User: What surface does this nanobody cover on its target, a phage-related protein from Candidatus Collierbacteria?

Target: MGKYKVWLYRDRNGDSPVEDVIKKLNKVQGSKVSRQILHLSEFGISIHNKSLRKLTKTSLWELRILGRDNIRLFCTETKYGICIIHVFVKKSQKTRISEILISLSRLKTIS

Starting nanobody: QVQLVESGGGLVQPGGSLRLSCAASRSISGLFAVGWYRQAPGKERESVASHYLGGLIIYADSVKGRFTISRDNAKNTVYLQMNSLKPEDTAVYYCTTKSFFSPGPSWGQGTQVTVSS

This is the structural model for those sequences.
């Protein structure tokens, strides 16, 4: 079993938009995302992980899921484990800014 | 908590096959992982097969090529097809699920598999 608990963000209705994105990925993409989530459960958030970057002035970490699809995952440490707050496709820097704002809004509901 | 009930265990000769089933009391479609563990007498419980959200499947090396995990989300059921069974596969087999919101896995009560002549 992994050393670190990992969970997906849920909204007030109990639905997980993160789960919805993962379910729509093709088999190759889904396996890559799942393997990265499993890696987080084994090793946690580590500065030695080249796929992770801390977003300055926040508690958010960005995980890059390498490949043609530019899939990005925002996560954070909580008292209940590592929360996967958001998963999205990076289309542009403007898209990334709006996704950061979504992630910060979600972070308020779990802190 | 989800309740898990395993079935399909029994006594089988070496080289035989069994199909284990695990009925869940709630939907399994959104879980991070479903899987099978086993415990032989005097040994630690070990992972046999895991099926993750997103389609990743991981098997223990000792069962690769012989065992197949699957799930039917519509029936809330997890399966383990066990082929080419060996005496060392003798164990209590446990169905497990891991929720994204629970700190630990849920476990069934187990089903005995005995492989002997």
């Amino acid at each position: 079993m992994g050393k670190y608990k990992v969970w997906l963000y849920r909204d007030r209705n109990g639905d997980s938009p993160v789960e919805d994105v993962i379910k729509k990925l093709n088999k190759v993409q889904g396996s890559k995302v799942s393997r990265q989530i499993l890696h987080l459960s084994e090793f946690g958030i580590s500065i030695h992980n080249k796929s992770l970057r801390k977003l300055t002035k926040t508690s958010l970490w960005e995980l890059r899921i390498l490949g043609r699809d530019n899939i990005r995952l925002f996560c954070t440490e909580t008292k209940y484990g590592i929360c996967i707050i958001h998963v999205f496709v990076k289309k542009s820097q403007k898209t990334r800014i709006s996704e950061i704002l979504i992630s910060l809004s979600r972070l308020k509901t779990i802190s | 908590q989800v309740q898990l009930v395993e079935s399909g265990g029994g006594l089988v000769q070496p080289g035989g096959s069994l199909r284990l089933s695990c009925a869940a009391s709630r939907s399994i479609s959104g879980l991070f992982a479903v899987g099978w563990y086993r415990q032989a007498p005097g040994k630690e419980r070990e992972s046999v097969a895991s099926h993750y959200l997103g389609g990743l499947i991981i098997y223990a090396d000792s069962v690769k090529g012989r065992f197949t995990i699957s799930r039917d989300n519509a029936k809330n059921t997890v399966y383990l097809q066990m082929n080419s069974l060996k005496p060392e596969d003798t164990a209590v087999y446990y169905c497990t699920t891991k929720s994204f919101f629970s700190p630990g896995p849920s476990w069934g009560q187990g089903t005995q598999v005995t492989v002997s002549s």

Expert: It covers a patch where helices meet a strand near the target's N-terminus. The strand offers Val6, Trp7 and Leu8. The helices offer hydrophobic Ile22, Ile37 and Leu38 among polar residues such as Lys23, Ser31 and Ser34. Numbering is sequential along each chain, without an antibody scheme.

All structures and effects described here come from computer predictions of the interface, not from measurements. Each round makes replacements in the binder and is compared with the incumbent, the best design so far.

User: What happens with L53F and F101Y together?

Expert: The pair is computed to be favorable and becomes the incumbent. In CDR2, Leu53 lies against the target's Ile22 and Lys23, with a backbone hydrogen bond to Ser34. Phenylalanine keeps all that and also reaches Leu8 and Glu19. In CDR3, Tyr101 retains phenylalanine's contact with the target's Trp7, adds packing on Arg10, and hydrogen bonds to Arg10 and the Leu8 backbone. Both the larger ring and the added hydroxyl plausibly help, but their shares cannot be separated.

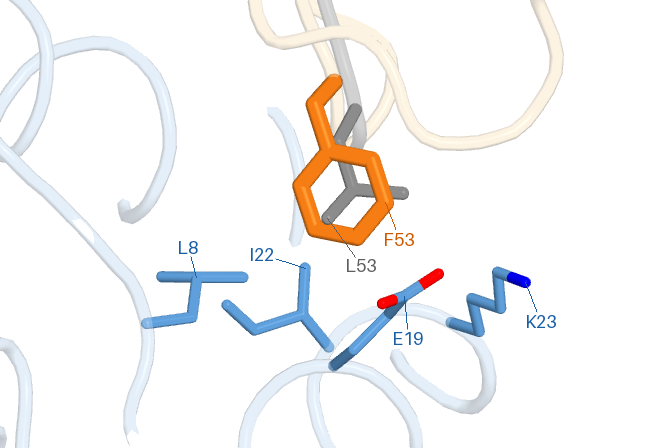
L53F beside target Leu8, Glu19, Ile22 and Lys23, with the old side chain gray, the new one orange and target residues blue. These views use one predicted model apiece and draw its polar contacts as dashes; the text goes by what most predictions agree on, which may be fewer bonds.

User: What about G30S in CDR1?

Expert: It gives a large predicted gain and is carried forward. The binder's glycine only grazes the target's Glu19, whereas serine hydrogen bonds to both Glu19 and Lys23. A hydroxyl can donate and accept hydrogen bonds, which probably suits this pair of opposite charges.

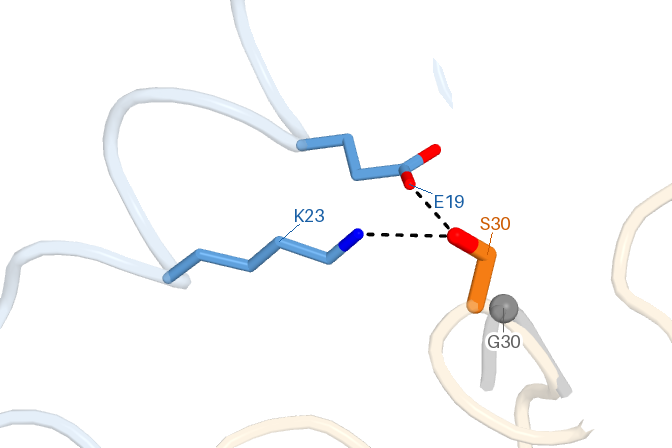
G30S with target Glu19 and Lys23.

User: How does Y101R fare?

Expert: It is expected to be a much weaker binder. Tyrosine's packing on the target's Trp7 and Arg10 and its bond to the Leu8 backbone give way to a positive charge near Arg10, which likely repels it. Elsewhere, binder Phe32 loses contact with target Ser41, and binder Gly55 loses a backbone hydrogen bond to target Ser34.

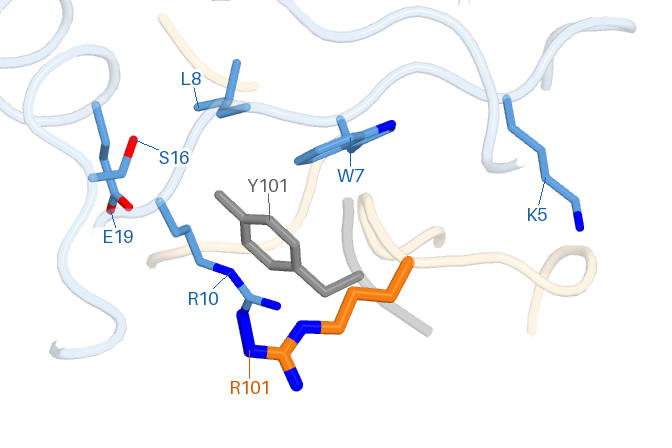
Y101R with target Trp7, Leu8, Arg10 and nearby residues.

User: And S30W combined with F53K?

Expert: The result is a large predicted loss. The model cannot place this variant reliably, so its contacts are unknown. Tryptophan removes the small hydroxyl that bridges the target's Glu19 and Lys23, while lysine puts a charge where a ring lies against Leu8 and Ile22. Either could be responsible.

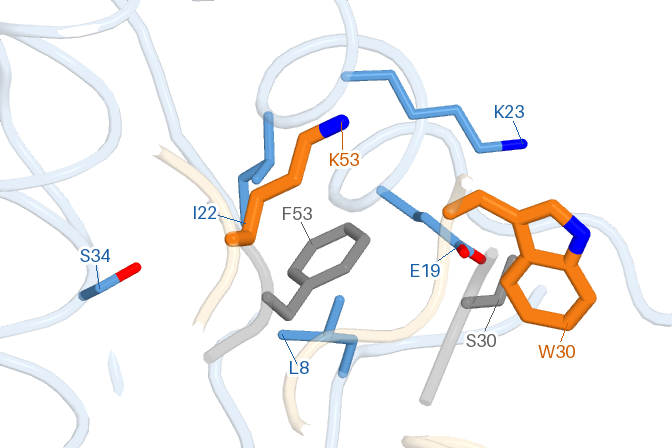
F53K and S30W with target Leu8, Glu19, Ile22, Lys23 and Ser34.

User: What do L56Y and Y101W do?

Expert: Together they are computed to be strongly unfavorable, and no dependable binding arrangement emerges. In the incumbent, CDR2's Leu56 rests on the target's Ser34 and Arg35, and Tyr101 sits against Trp7 and Arg10. Both replacements add bulk, and tryptophan lacks tyrosine's hydroxyl. Crowding or a lost hydrogen bond is possible, though neither replacement can be singled out.

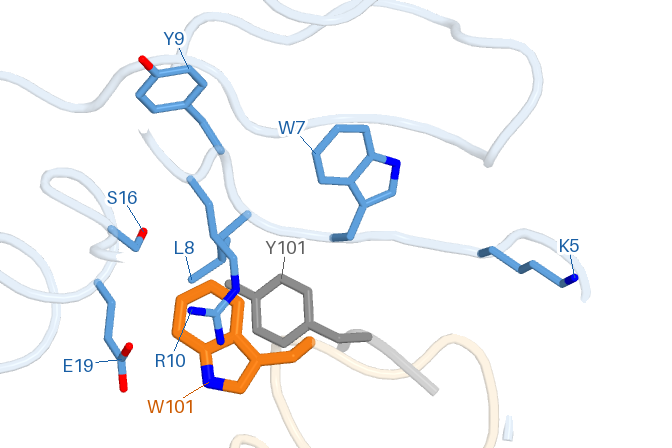
Y101W with target Trp7, Leu8, Arg10 and nearby residues.

User: What is the effect of F32L in CDR1?

Expert: A large loss is predicted. Phe32 spans the target's Met1, Ile37, Leu38 and Ser41, but leucine only brushes Ile37. Binder Tyr101 also loses its bond to the target's Leu8 backbone. Hydrophobicity alone seems insufficient here, probably because leucine lacks the ring's reach and breadth.

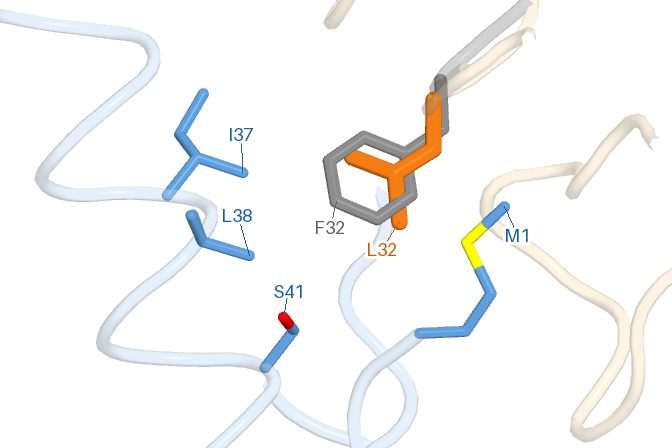
F32L with target Met1, Ile37, Leu38 and Ser41.

User: How about Y52L with F53I, both in CDR2?

Expert: This variant is expected to bind far more weakly. Leu52 keeps tyrosine's contact with the target's Leu38 and adds Ser34. Ile53, however, makes only glancing contact with Glu19, Ile22 and Ser34, giving up phenylalanine's broad packing and its backbone hydrogen bond. Binder Gly55 loses its bond to target Ser34 too. The short, branched isoleucine appears to fill the site poorly, but this round cannot apportion the loss.

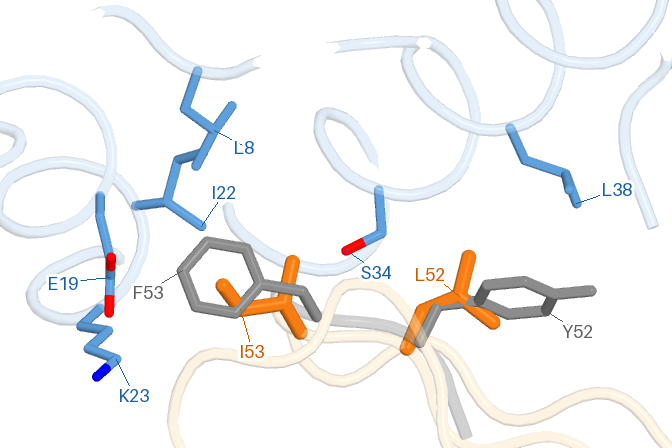
F53I and Y52L with target Leu8, Glu19, Ile22, Lys23, Ser34 and Leu38.

User: And Y52L alone?

Expert: That is also computed to be strongly unfavorable, so the previous loss cannot simply be blamed on F53I. Leucine, like tyrosine, touches the target's Leu38, and the only bond lost is between the binder's Gly55 backbone and target Ser34. These contacts hardly explain so large an effect. The tyrosine ring may help hold CDR2 in shape.

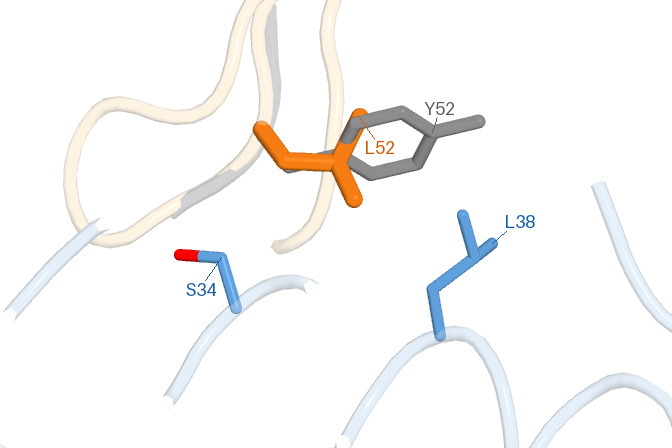
Y52L with target Ser34 and Leu38.

User: What does Y101E do?

Expert: It brings a large predicted loss. Glutamate forms a salt bridge with the target's Arg10, but gives up tyrosine's packing on Trp7 and Arg10 and its bond to the Leu8 backbone. Binder Gly55 again loses its bond to target Ser34. With both charges faring badly at position 101, the ring and hydroxyl seem to matter more than charge complementarity.

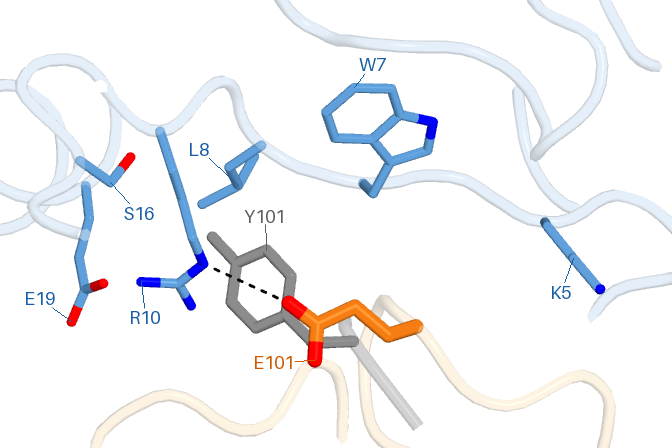
Y101E with target Trp7, Leu8, Arg10 and nearby residues.

User: What about S99I in CDR3?

Expert: A much weaker binder is expected, with no reliable placement on the target. Ser99 has no consistent target contact in the incumbent, so contacts do not explain the result. A bulkier, branched side chain might distort the loop that presents the binder's Phe100 and Tyr101.

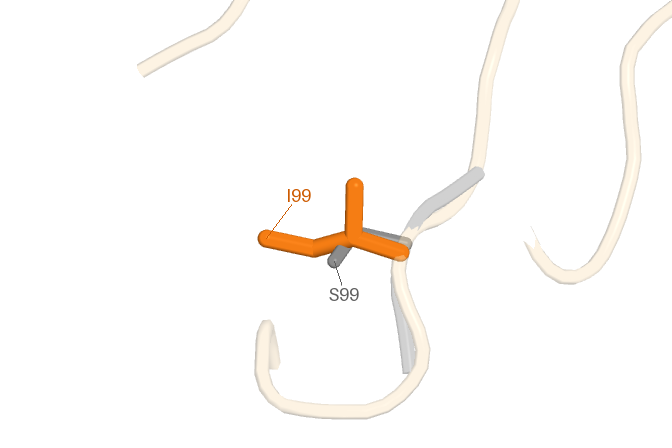
S99I, with no target residue close enough to be drawn.

User: How do F53H and Y101D fare together?

Expert: They are computed to be strongly unfavorable, leaving the binding arrangement uncertain. Histidine offers a smaller, more polar ring where phenylalanine covers the target's Leu8 and Ile22. Aspartate removes the ring that lies against Trp7 and Arg10. Poorer packing at either site could account for the result.

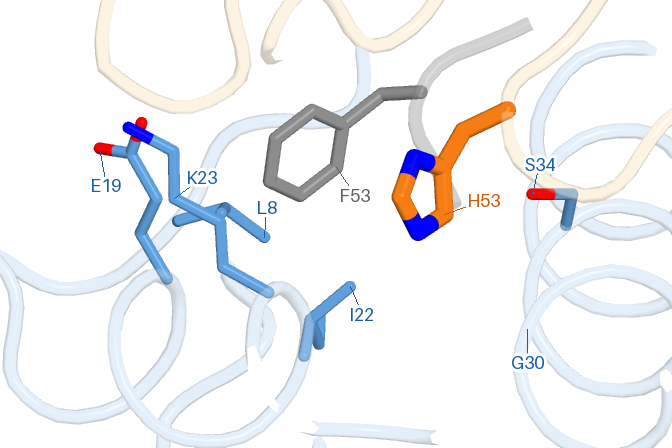
F53H with target Leu8, Glu19, Ile22, Lys23, Gly30 and Ser34.

User: And L56Q?

Expert: The prediction is a large loss, without a trustworthy structure for the complex. Leu56 packs against the target's Ser34 and Arg35. Although those are polar residues, their carbon atoms offer a surface that leucine may suit better than glutamine's amide does.

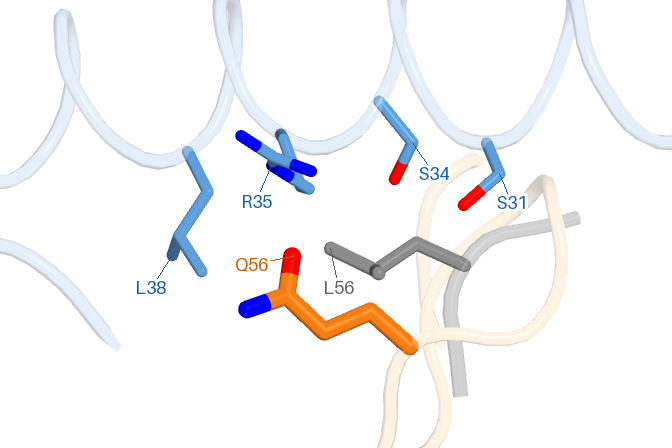
L56Q with target Ser31, Ser34, Arg35 and Leu38.

User: What happens with K98E in CDR3?

Expert: It is expected to be a much stronger binder and becomes the incumbent. Lysine only packs against the target's Met1, while glutamate also hydrogen bonds to its backbone. An acid plausibly suits the chain's amino terminus and a surface rich in basic residues.

Other contacts shift as well. Binder Leu56 and Ser99 gain backbone hydrogen bonds to target Ser34 and Lys5, respectively. Binder Phe32 lets go of target Leu38 and Ser41, and binder Gly55 loses its bond to target Ser34, so that bond is apparently dispensable.

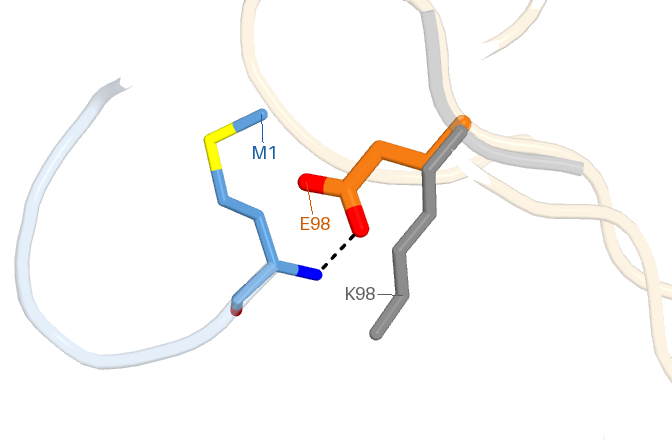
K98E with target Met1.

User: What about F32H with Y52T?

Expert: This pair is computed to be strongly unfavorable, and the model settles on no clear arrangement. Phe32 now rests on the target's Met1 and Ile37, and Tyr52 on Leu38. Both replacements put smaller, polar side chains at hydrophobic sites, and either might weaken the packing.

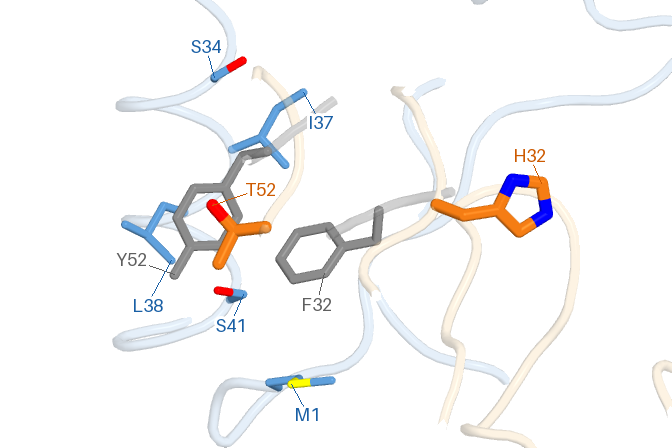
F32H and Y52T with target Met1, Ser34, Ile37, Leu38 and Ser41.

User: How does F100S in CDR3 fare?

Expert: It gives a large predicted loss, and the variant cannot be positioned with any certainty. Phe100 packs against the target's Trp7 and Leu8 and makes a backbone hydrogen bond to Lys5. Serine could in principle keep that bond, so the missing aromatic surface is the likelier cause.

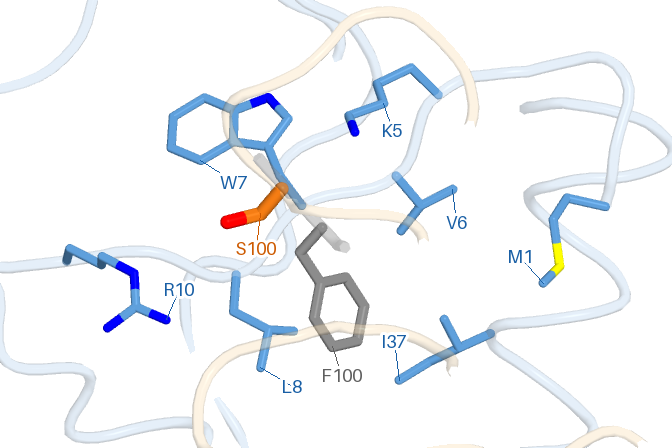
F100S with target Lys5, Val6, Trp7, Leu8 and nearby residues.

User: And G54S in CDR2?

Expert: Much weaker binding is expected, again without a reliable structure. Gly54 forms a backbone-to-backbone hydrogen bond with the target's Ser31. Such a close approach may leave no room for a side chain, or the turn may need a backbone shape that glycine adopts most easily.

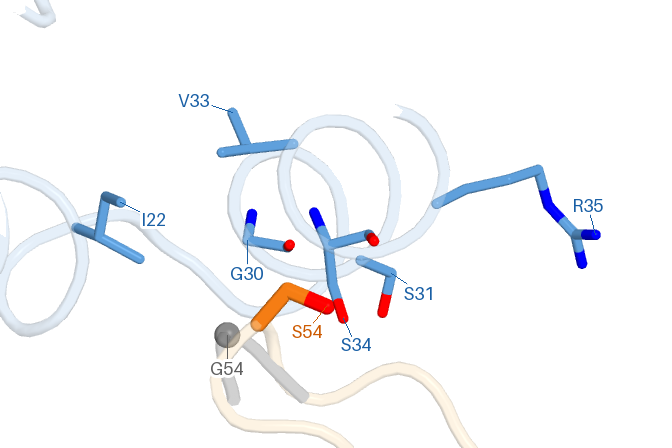
G54S laid onto the earlier design's pose, with target Ser31, Ser34 and nearby residues.

User: What does F32L do now that the binder carries Glu98?

Expert: It is once more computed to be strongly unfavorable, this time with no dependable placement. Although Phe32 touches only the target's Met1 and Ile37 in this incumbent, leucine still seems unable to stand in for the ring.

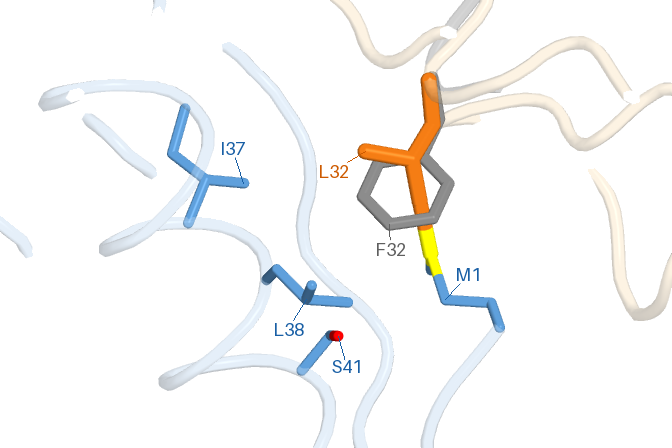
F32L with target Met1, Ile37, Leu38 and Ser41.

User: What about F53L with E98D?

Expert: A large loss is predicted for the pair. Leu53 keeps the target's Ile22 and Lys23 and the backbone bond to Ser34, but does not reach Leu8 or Glu19. Asp98 retains glutamate's packing and hydrogen bond with target Met1. Meanwhile, binder Phe32 loses target Met1, and binder Leu56 loses its backbone bond to target Ser34. Reduced coverage at position 53 is a plausible cause, but the shorter acid could also shift the binder.

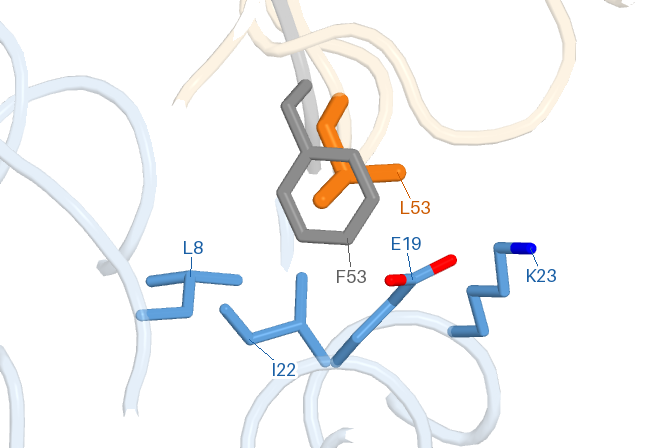
F53L with target Leu8, Glu19, Ile22 and Lys23.

User: And S29A with Y52G?

Expert: The variant is expected to be a far weaker binder, and its position on the target is unresolved. CDR1's Ser29 only skims the target's Lys23, whereas Tyr52 packs against Leu38. Removing the tyrosine side chain is the likelier cause, given the result for Y52L alone, but S29A is not tested separately.

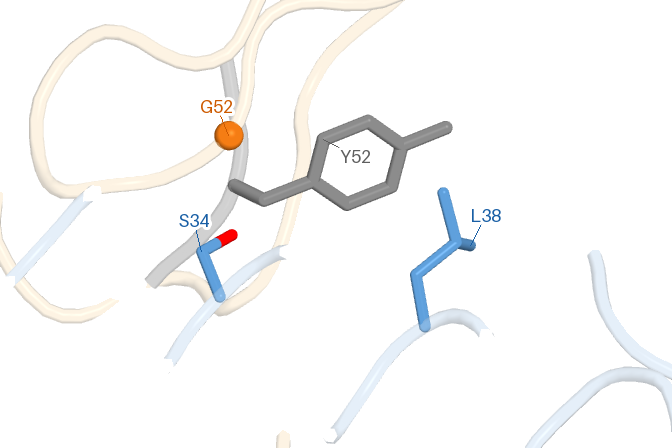
Y52G with target Ser34 and Leu38.

User: Which design is best overall, and what does this target want from a binder?

Expert: The best design carries G30S, L53F, K98E and F101Y. It is expected to be a much stronger binder than the start, and its interface is predicted with confidence.

Final nanobody: QVQLVESGGGLVQPGGSLRLSCAASRSISSLFAVGWYRQAPGKERESVASHYFGGLIIYADSVKGRFTISRDNAKNTVYLQMNSLKPEDTAVYYCTTESFYSPGPSWGQGTQVTVSS

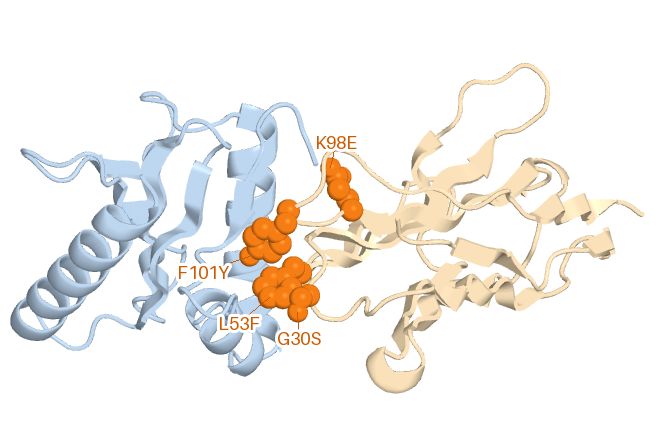
The whole final complex, with the target pale blue, the binder pale orange and the side chains that differ from the start as orange spheres.

The predictions favor aromatic side chains across the target's hydrophobic patches. Binder Phe32 covers target Met1 and Ile37, Tyr52 covers Leu38, and Phe53 spans Leu8, Glu19, Ile22 and Lys23, although position 53 is only ever changed alongside another. Binder Phe100 and Tyr101 lie against target Trp7 and Leu8, with the tyrosine also hydrogen bonding to Arg10 and the Leu8 backbone.

Around these rings, the predictions favor a small hydroxyl at binder position 30 for target Glu19 and Lys23, and glutamate at 98 for the Met1 backbone. They also favor keeping glycine at 54 beside target Ser31, leucine at 56 against Ser34 and Arg35, and serine at 99, whose backbone joins those of binder residues 100 and 102 in bonding to target Lys5.

They argue against shrinking the rings at binder positions 32, 52 and 100, adding bulk at 54 or 99, making 56 polar, or trading Tyr101 for a charged side chain, even one that forms a salt bridge.